Minibinder mutants against protein GrpE from Pseudomonadota

Target sequence: MQNARRRAEDEIAKARKFALESFAESLLPVLDSLEAGLAIQSATPEQIREGAEATLRQLRSALERNKVLEINPTAGAKFDPHHHQAISMVPANQEANTVVTVLQKGYSIAERVLRPALVTVAAPK

Starting binder: SKKYVKQLKNLFKRLEKAVKEIEKAADDDDDDDDEEEFEKFAEILIEIADELFKVLIDLIEES

Backbone model:
């Protein structure tokens, strides 16, 4: 009994350490991308934009691979109190209790809501 | 322009520091709850992504 519990605790600790290592490893291409863009001497605005776009795309992909997901509902999406927090109701030409504006993006980590999206919602007509 | 390059250099330094801190946390036998450290690092990286997006929007709007 005690040896089986100790072995299970050791495996959980190893899995958590591996998750941190995998997180760091997934970010190395993002560092490489940003460093490569910064190495361009006298970069044009177009080159700076293209490098920043590539870096952001890779960073968002690394976050997604590690189950860090953005909560950013589109305008007209149904209000979801598990993932959204309504700051106010506003008059809008759309269905009541649908998202009008995202004031601040939310995030989830492994299906846990870390921070809800702060939104305005359409008022009843 | 040179101000956007400076902003990107600062973001690189912050990202590099975050990666080093994650690696240090992975090596540390004394940590009680690596889940809390994972969440802390995710928040830092989210902030870096948001700032990078701001730089992009500013670049597009000034074009």
């Amino acid at each position: 009994m005690q040896n089986a519990r100790r072995r299970a605790e050791d495996e959980i600790a190893k899995a958590r350490k591996f998750a941190l290592e995998s997180f760091a490893e997934s970010l190395l291409p993002v560092l490489d991308s940003l460093e490569a863009g910064l190495a361009i001497q006298s970069a044009t605005p177009e080159q700076i934009r293209e490098g920043a776009e590539a870096t952001l795309r890779q960073l968002r992909s690394a976050l997604e691979r590690n189950k860090v997901l953005e909560i950013n509902p589109t305008a007209g999406a149904k209000f979801d109190p598990h993932h959204h927090q309504a700051i106010s109701m506003v008059p809008a030409n759309q269905e009541a209790n649908t998202v009008v504006t995202v004031l601040q993006k939310g995030y989830s980590i492994a299906e846990r809501v870390l921070r809800p999206a702060l939104v305005t919602v359409a008022a009843p007509k | 322009s040179k101000k956007y390059v400076k902003q990107l250099k600062n973001l690189f330094k912050r990202l590099e520091k975050a990666v080093k801190e994650i690696e240090k946390a992975a090596d540390d036998d004394d940590d009680d709850d690596d889940e809390e450290e994972f969440e802390k690092f995710a928040e830092i990286l989210i902030e870096i992504a948001d700032e990078l997006f701001k730089v992009l929007i500013d670049l597009i709007e000034e074009s």

All structures and outcomes here are computed, with each effect judged by comparing predicted interfaces, and nothing is measured.

1. The short version for tyrosine in place of binder Lys9, lysine in place of Leu15 and threonine in place of Ala25: predicted binding is worse. Lys15 gains a salt bridge to target Asp32 but leaves Val30, Tyr9 loses target Leu38, and Thr25 hydrogen-bonds to target Glu21. The binder shifts and its Phe12 loses three target leucines, which the polar gains apparently cannot repay. The starting design remains the running best.

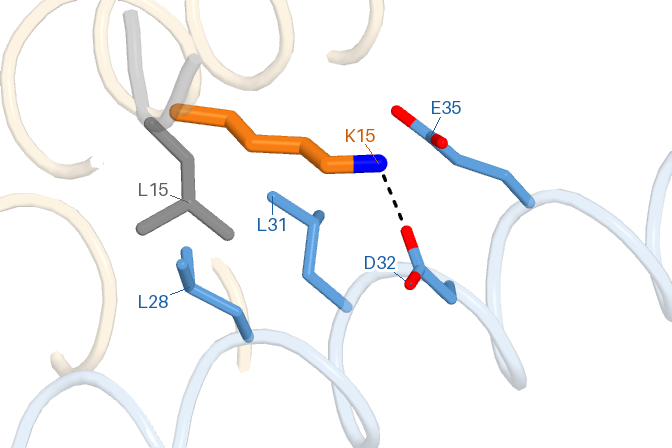
Lysine (orange) in place of binder Leu15 (gray, overlaid on the new pose), with target Leu28, Leu31, Asp32 and Glu35 in blue. Each close-up shows one of several predicted models, with close polar atoms joined by dashes; the text counts only contacts that most of the models share.

2. In silico, with tryptophan in place of binder Leu15, valine in place of Leu52 and tyrosine in place of Phe53, affinity is on par with the running best. In a shifted pose, Trp15 keeps target Leu31, adds Leu28 and hydrogen-bonds to the Ala24 backbone, while Tyr53 adds target Leu59. Val52 only grazes the target, so gains and losses may cancel. Nothing is kept.

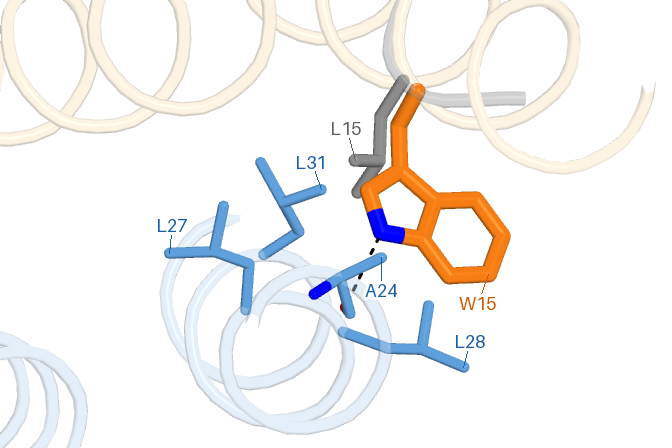
Tryptophan in place of binder Leu15, poses overlaid, with target Ala24, Leu28 and Leu31.

3. According to the prediction, the mutant with valine in place of binder Leu8, tyrosine in place of Leu52 and isoleucine in place of Leu56 binds far worse than the running best. Val8 trades target Leu34 for Leu38, and Ile56 trades target Arg49 and Glu53 for Ala52 and Leu56. Tyr52 keeps the old contacts and adds target Leu34, though its bulk may fit poorly. The mutant is dropped.

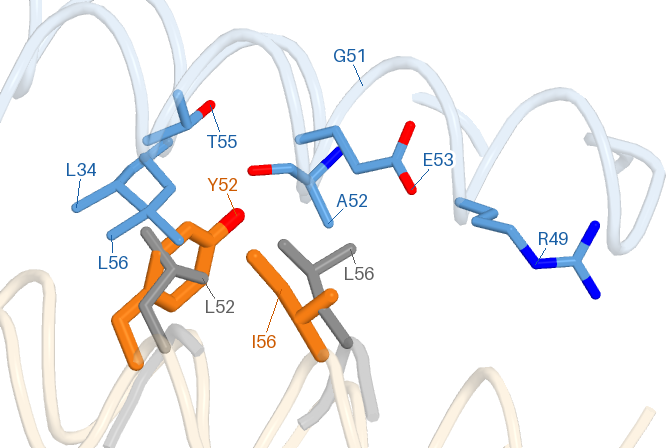
Tyrosine and isoleucine in place of binder Leu52 and Leu56, with target Ala52, Thr55 and Leu56.

4. The short version for methionine in place of binder Val5, phenylalanine in place of Leu8 and tryptophan in place of Ala49: much worse binding is expected. Each reaches more of the target, Trp49 adding Leu56 to the alanine's Leu59. Yet binder Asp34, Glu35 and Ala42 lose partners, suggesting that the added bulk disturbs the fit further along. None is retained.

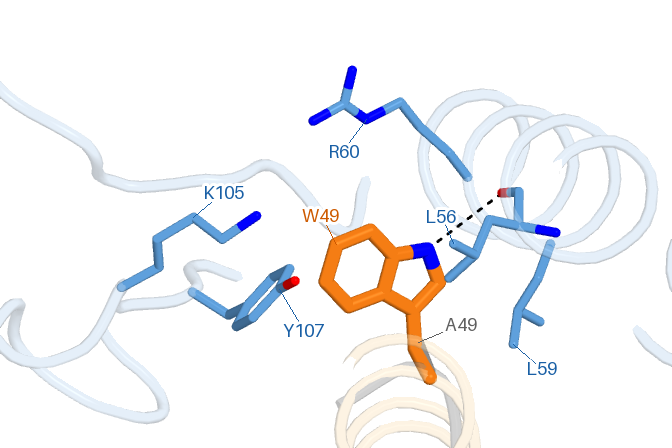
Tryptophan in place of binder Ala49, with target Leu56, Leu59 and Arg60.

5. In silico, arginine in place of binder Phe12 and tryptophan in place of Phe38 leave affinity about level with the running best, and are not kept. As the pose shifts, Arg12 gives up target Leu34 and Leu38 but forms salt bridges with Asp32 and Glu35, a plausible compensation. Trp38 stays against target Leu20 and Ile109, exchanging Phe23 for Arg16 and Arg112.

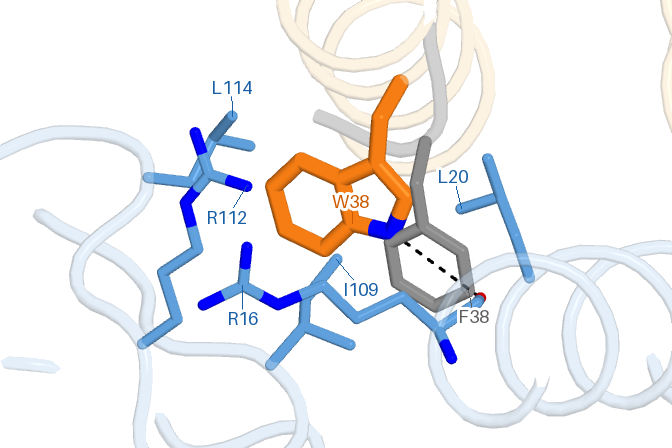
Tryptophan in place of binder Phe38, poses overlaid, with target Arg16, Leu20, Ile109 and Arg112.

6. According to the prediction, leucine in place of binder Glu16, serine in place of Ala25 and glutamine in place of Glu35 weaken binding. Leu16 settles against target Leu31, and Ser25, like the alanine, only brushes target Leu20. Neutral Gln35 loses the salt bridge to target Arg16, a possible cause. The running best stands.

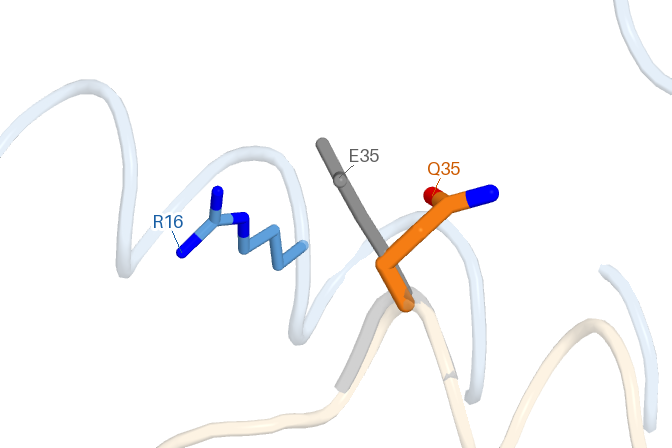
Glutamine in place of binder Glu35, with target Arg16.

7. The short version for asparagine in place of binder Asp27, tyrosine in place of Glu39 and leucine in place of Ile46: predicted binding is much weaker. Asn27 removes a like-charge pairing with target Glu21, but Tyr39 has only a hydrogen bond where there was a salt bridge to target Arg112. Leu46 leaves target Val68 for Phe23 and Leu114, and the binder shifts. All three are discarded.

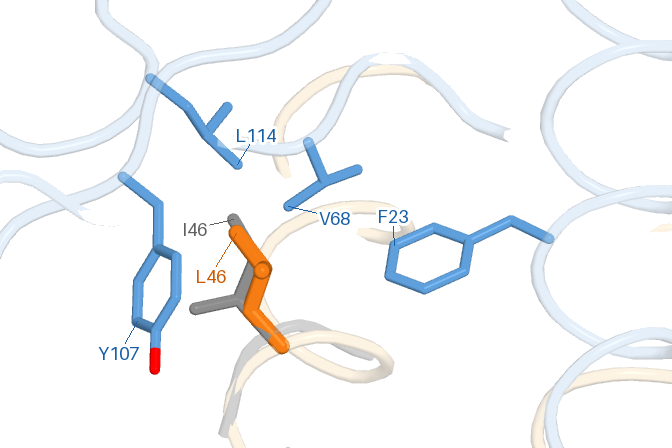
Leucine in place of binder Ile46, poses overlaid, with target Phe23, Val68, Tyr107 and Leu114.

8. In silico, with aspartate in place of binder Leu15 and leucine in place of both Phe38 and Ala49, affinity falls far below the running best. No reliable pose emerges, so new contacts are unknown. A carboxylate facing target Val30 and Leu31 is a natural suspect, though losing the ring at 38 or crowding position 49 could contribute. The mutant is set aside.

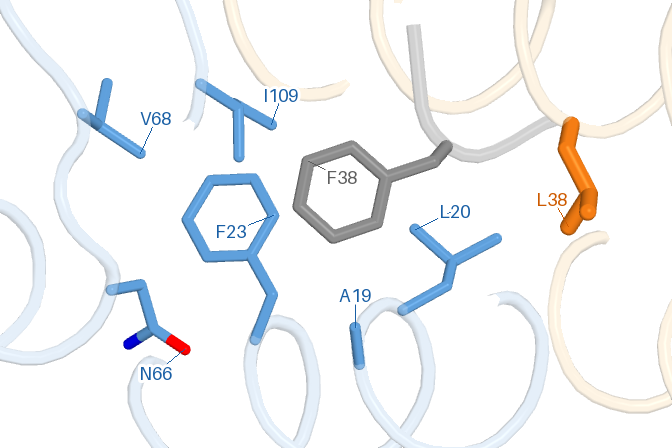
Leucine in place of binder Phe38, with target Leu20, Phe23 and Ile109.

9. According to the prediction, threonine in place of binder Ser1, leucine in place of Phe12 and aspartate in place of Glu35 make binding far worse, and are dropped. Thr1 stays peripheral and Asp35 preserves the bridge to target Arg16. In a shifted pose, Leu12 retains only target Leu31, probably shrinking the hydrophobic footprint without the compensating salt bridges that arginine makes.

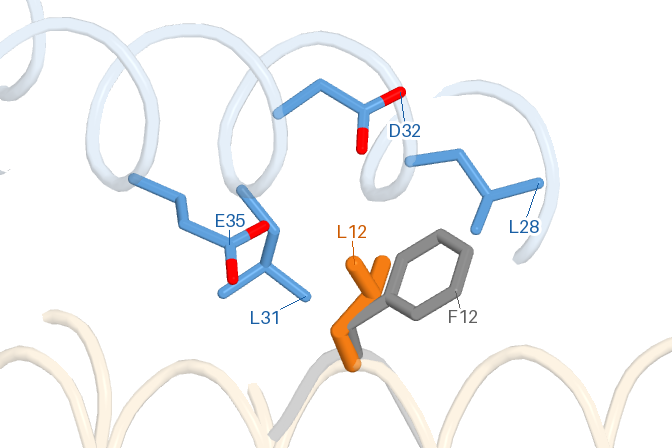
Leucine in place of binder Phe12, poses overlaid, with target Leu28, Leu31 and Glu35.

10. The short version for glutamine in place of binder Asp27, tyrosine in place of Glu39 and arginine in place of Ile46: far worse binding is predicted. The model cannot place this mutant with confidence. Arg46 would bring charge to the nonpolar site at target Val68 and Tyr107, but Tyr39 and the loss of Asp27, shared with mutant 7, are also suspects. Nothing carries forward.

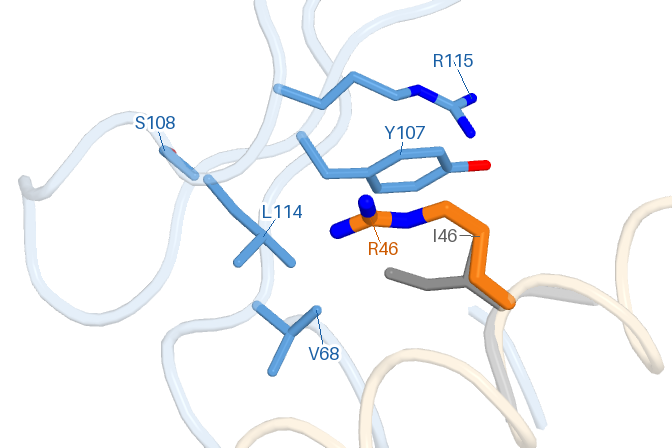
Arginine in place of binder Ile46, overlaid on the earlier pose, with target Val68, Tyr107 and Arg115.

11. In silico, tyrosine in place of binder Ile22, isoleucine in place of Ala26 and leucine in place of Ala42 cause a large drop in affinity. Tyr22 loses the hold on target Leu20, Phe23 and Ala24, and Ile26 makes no lasting contact. Leu42 leaves target Val68 and reaches Leu20 and Phe23 in a shifted pose. These snug sites seem short of room, and the running best is unchanged.

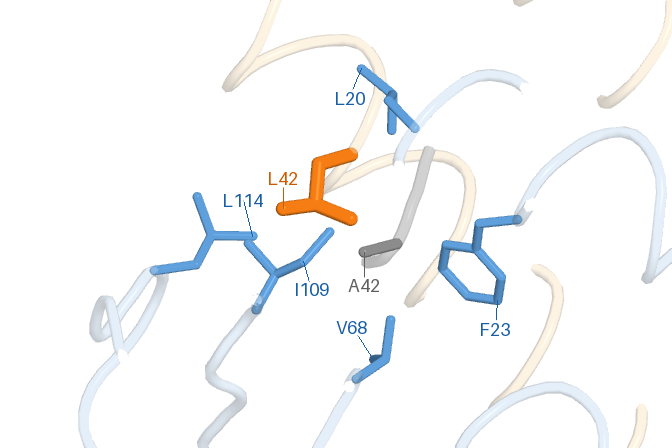
Leucine in place of binder Ala42, with target Leu20, Phe23, Val68 and Ile109.

12. According to the prediction, the mutant with leucine in place of binder Asp34 and arginine in place of Glu43 binds better and becomes the running best. Leu34 lies against target Leu20 and Arg16, presumably a better neighbor for that leucine than a carboxylate. Arg43 is looser against target Leu114 than the glutamate. Binder Glu35 leaves target Arg16, but Asp30 bridges to it and Asp27 pairs with target Lys17. Neither mutation is tested alone.

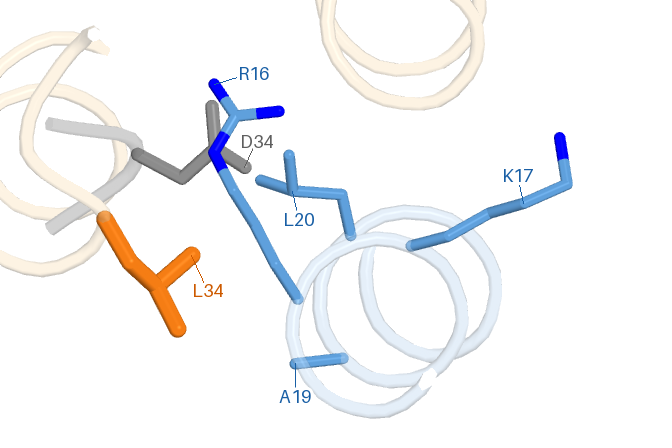
Leucine in place of binder Asp34, with target Arg16, Lys17, Ala19 and Leu20.

13. The short version for alanine in place of binder Glu39 and valine in place of Leu45: no change from the new running best is expected. Ala39 loses the bridge to target Arg112, but binder Glu36 forms one and may compensate. Val45 keeps target Leu27 and Leu63, swapping Phe23 for Leu59. Neither is adopted.

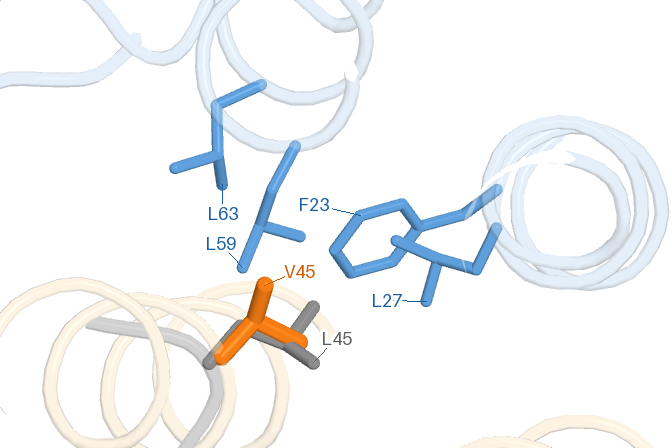
Valine in place of binder Leu45, with target Phe23, Leu27, Leu59 and Leu63.

14. In silico, with aspartate in place of binder Glu35 and glutamine in place of Ser63, affinity matches the running best, which stays. The shorter Asp35 loses the bridge that Glu35 now makes to target Arg112, suggesting it is dispensable here. Gln63 skims target Pro45, Glu46 and Arg49, where the serine has no steady partner.

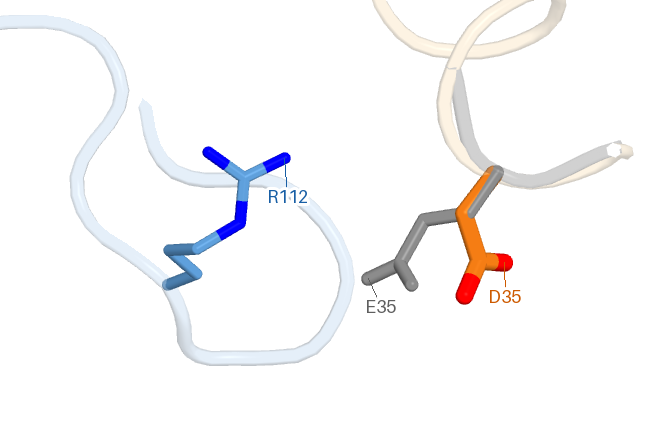
Aspartate in place of binder Glu35, with target Arg112.

15. According to the prediction, glutamate in place of binder Phe38 and isoleucine in place of Leu59 weaken binding greatly. Glu38 abandons target Phe23, Asn66 and Ile109 for Leu20, while Ile59 leaves target Ile48 and Arg49 for Ala52. The pose shifts, plausibly because a carboxylate suits this largely hydrophobic patch poorly. Both are discarded.

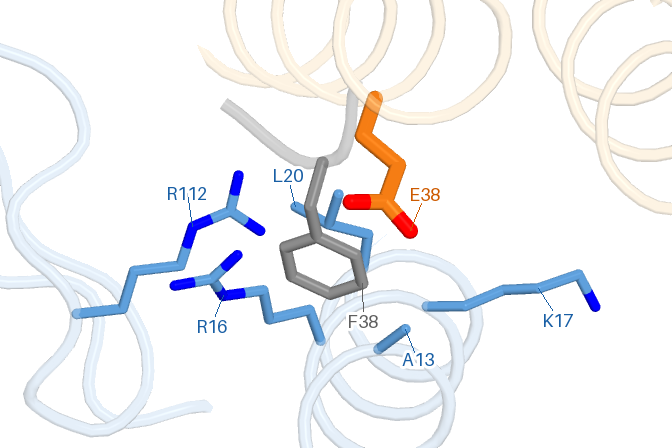
Glutamate in place of binder Phe38, poses overlaid, with target Arg16, Leu20 and Arg112.

16. The short version for histidine in place of binder Phe38, glutamate in place of Phe53 and glutamine in place of Ser63: predicted binding is better. His38 keeps a ring against target Phe23 and Ile109 and hydrogen-bonds to the Asn66 backbone. Glu53 retains target Leu56 and adds salt bridges to Arg60 and Lys105. Gln63 only grazes target Pro45 and brings no evident gain in mutant 14, so the other two probably matter more. All three join the running best.

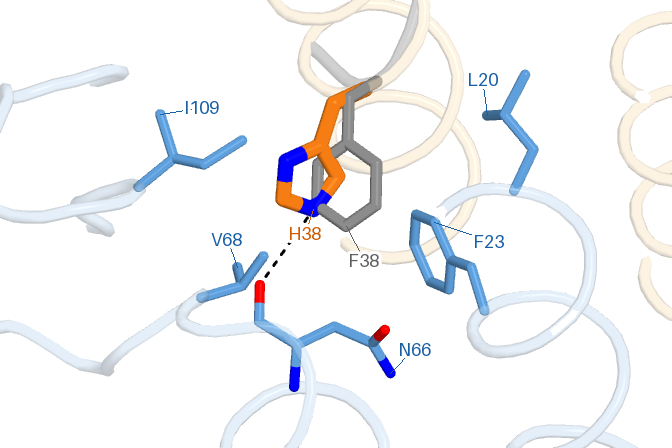
Histidine in place of binder Phe38, with target Phe23, Asn66 and Ile109.

17. In silico, arginine in place of binder Lys9 and glutamine in place of Phe41 leave affinity on par with the running best. Arg9 rests on target Leu38 as the lysine does. Gln41 keeps target Phe23 but loses Leu20, which other binder residues may cover well enough. Neither is kept.

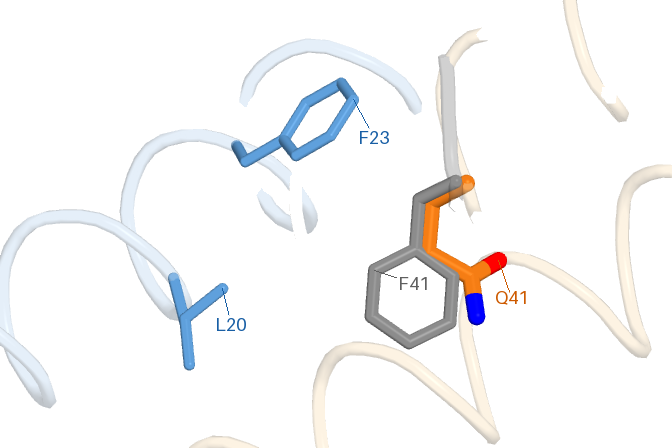
Glutamine in place of binder Phe41, with target Leu20 and Phe23.

18. According to the prediction, the mutant with lysine in place of binder Glu23, threonine in place of Leu56 and methionine in place of Leu59 binds no differently from the running best. Lys23 still meets target Ala24. Thr56 loses target Arg49 and Leu56, while Met59 adds target Pro45, perhaps an even trade. The running best stands.

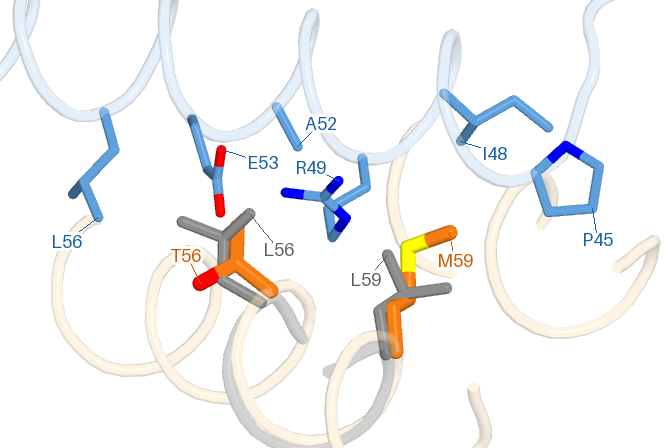
Threonine and methionine in place of binder Leu56 and Leu59, with target Pro45, Ile48, Arg49 and Glu53.

The best design overall is mutant 16, which adds His38, Glu53 and Gln63 to the Leu34 and Arg43 of mutant 12. It has a confidently modelled interface and is predicted to bind better than the start.

Final binder: SKKYVKQLKNLFKRLEKAVKEIEKAADDDDDDDLEEEHEKFARILIEIADELEKVLIDLIEEQ

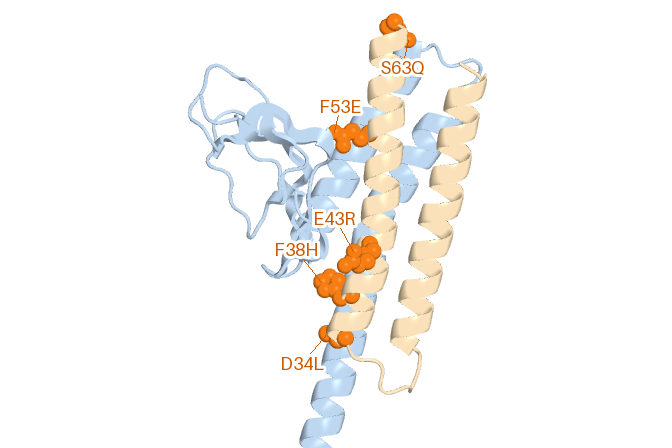
The final complex, with the target pale blue, the binder pale orange and side chains that differ from the start as orange spheres.

The predictions favor two helices with closely fitted hydrophobic faces. On the first, binder Phe12, Leu15, Val19 and Ile22 cover the target from Leu38 back to Leu20. On the second, nonpolar side chains at 45, 46 and 52 meet target Leu27, Val68 and Leu56, with small alanines at 42 and 49. Binder position 34 appears to prefer leucine beside target Leu20, and 38 an aromatic ring, with histidine adding a hydrogen bond.

Around this core, the predictions favor acids facing the target's basic residues: binder Asp27 at Lys17, Asp30 at Arg16, Glu53 at Arg60 and Lys105, and an acid near Arg112. Since the mutations come in groups, these preferences are inferences. On that basis, avoid charge at binder positions 15, 38 and 46, extra bulk at 22, 26, 42, 49 and 52, and a smaller nonpolar residue at 12.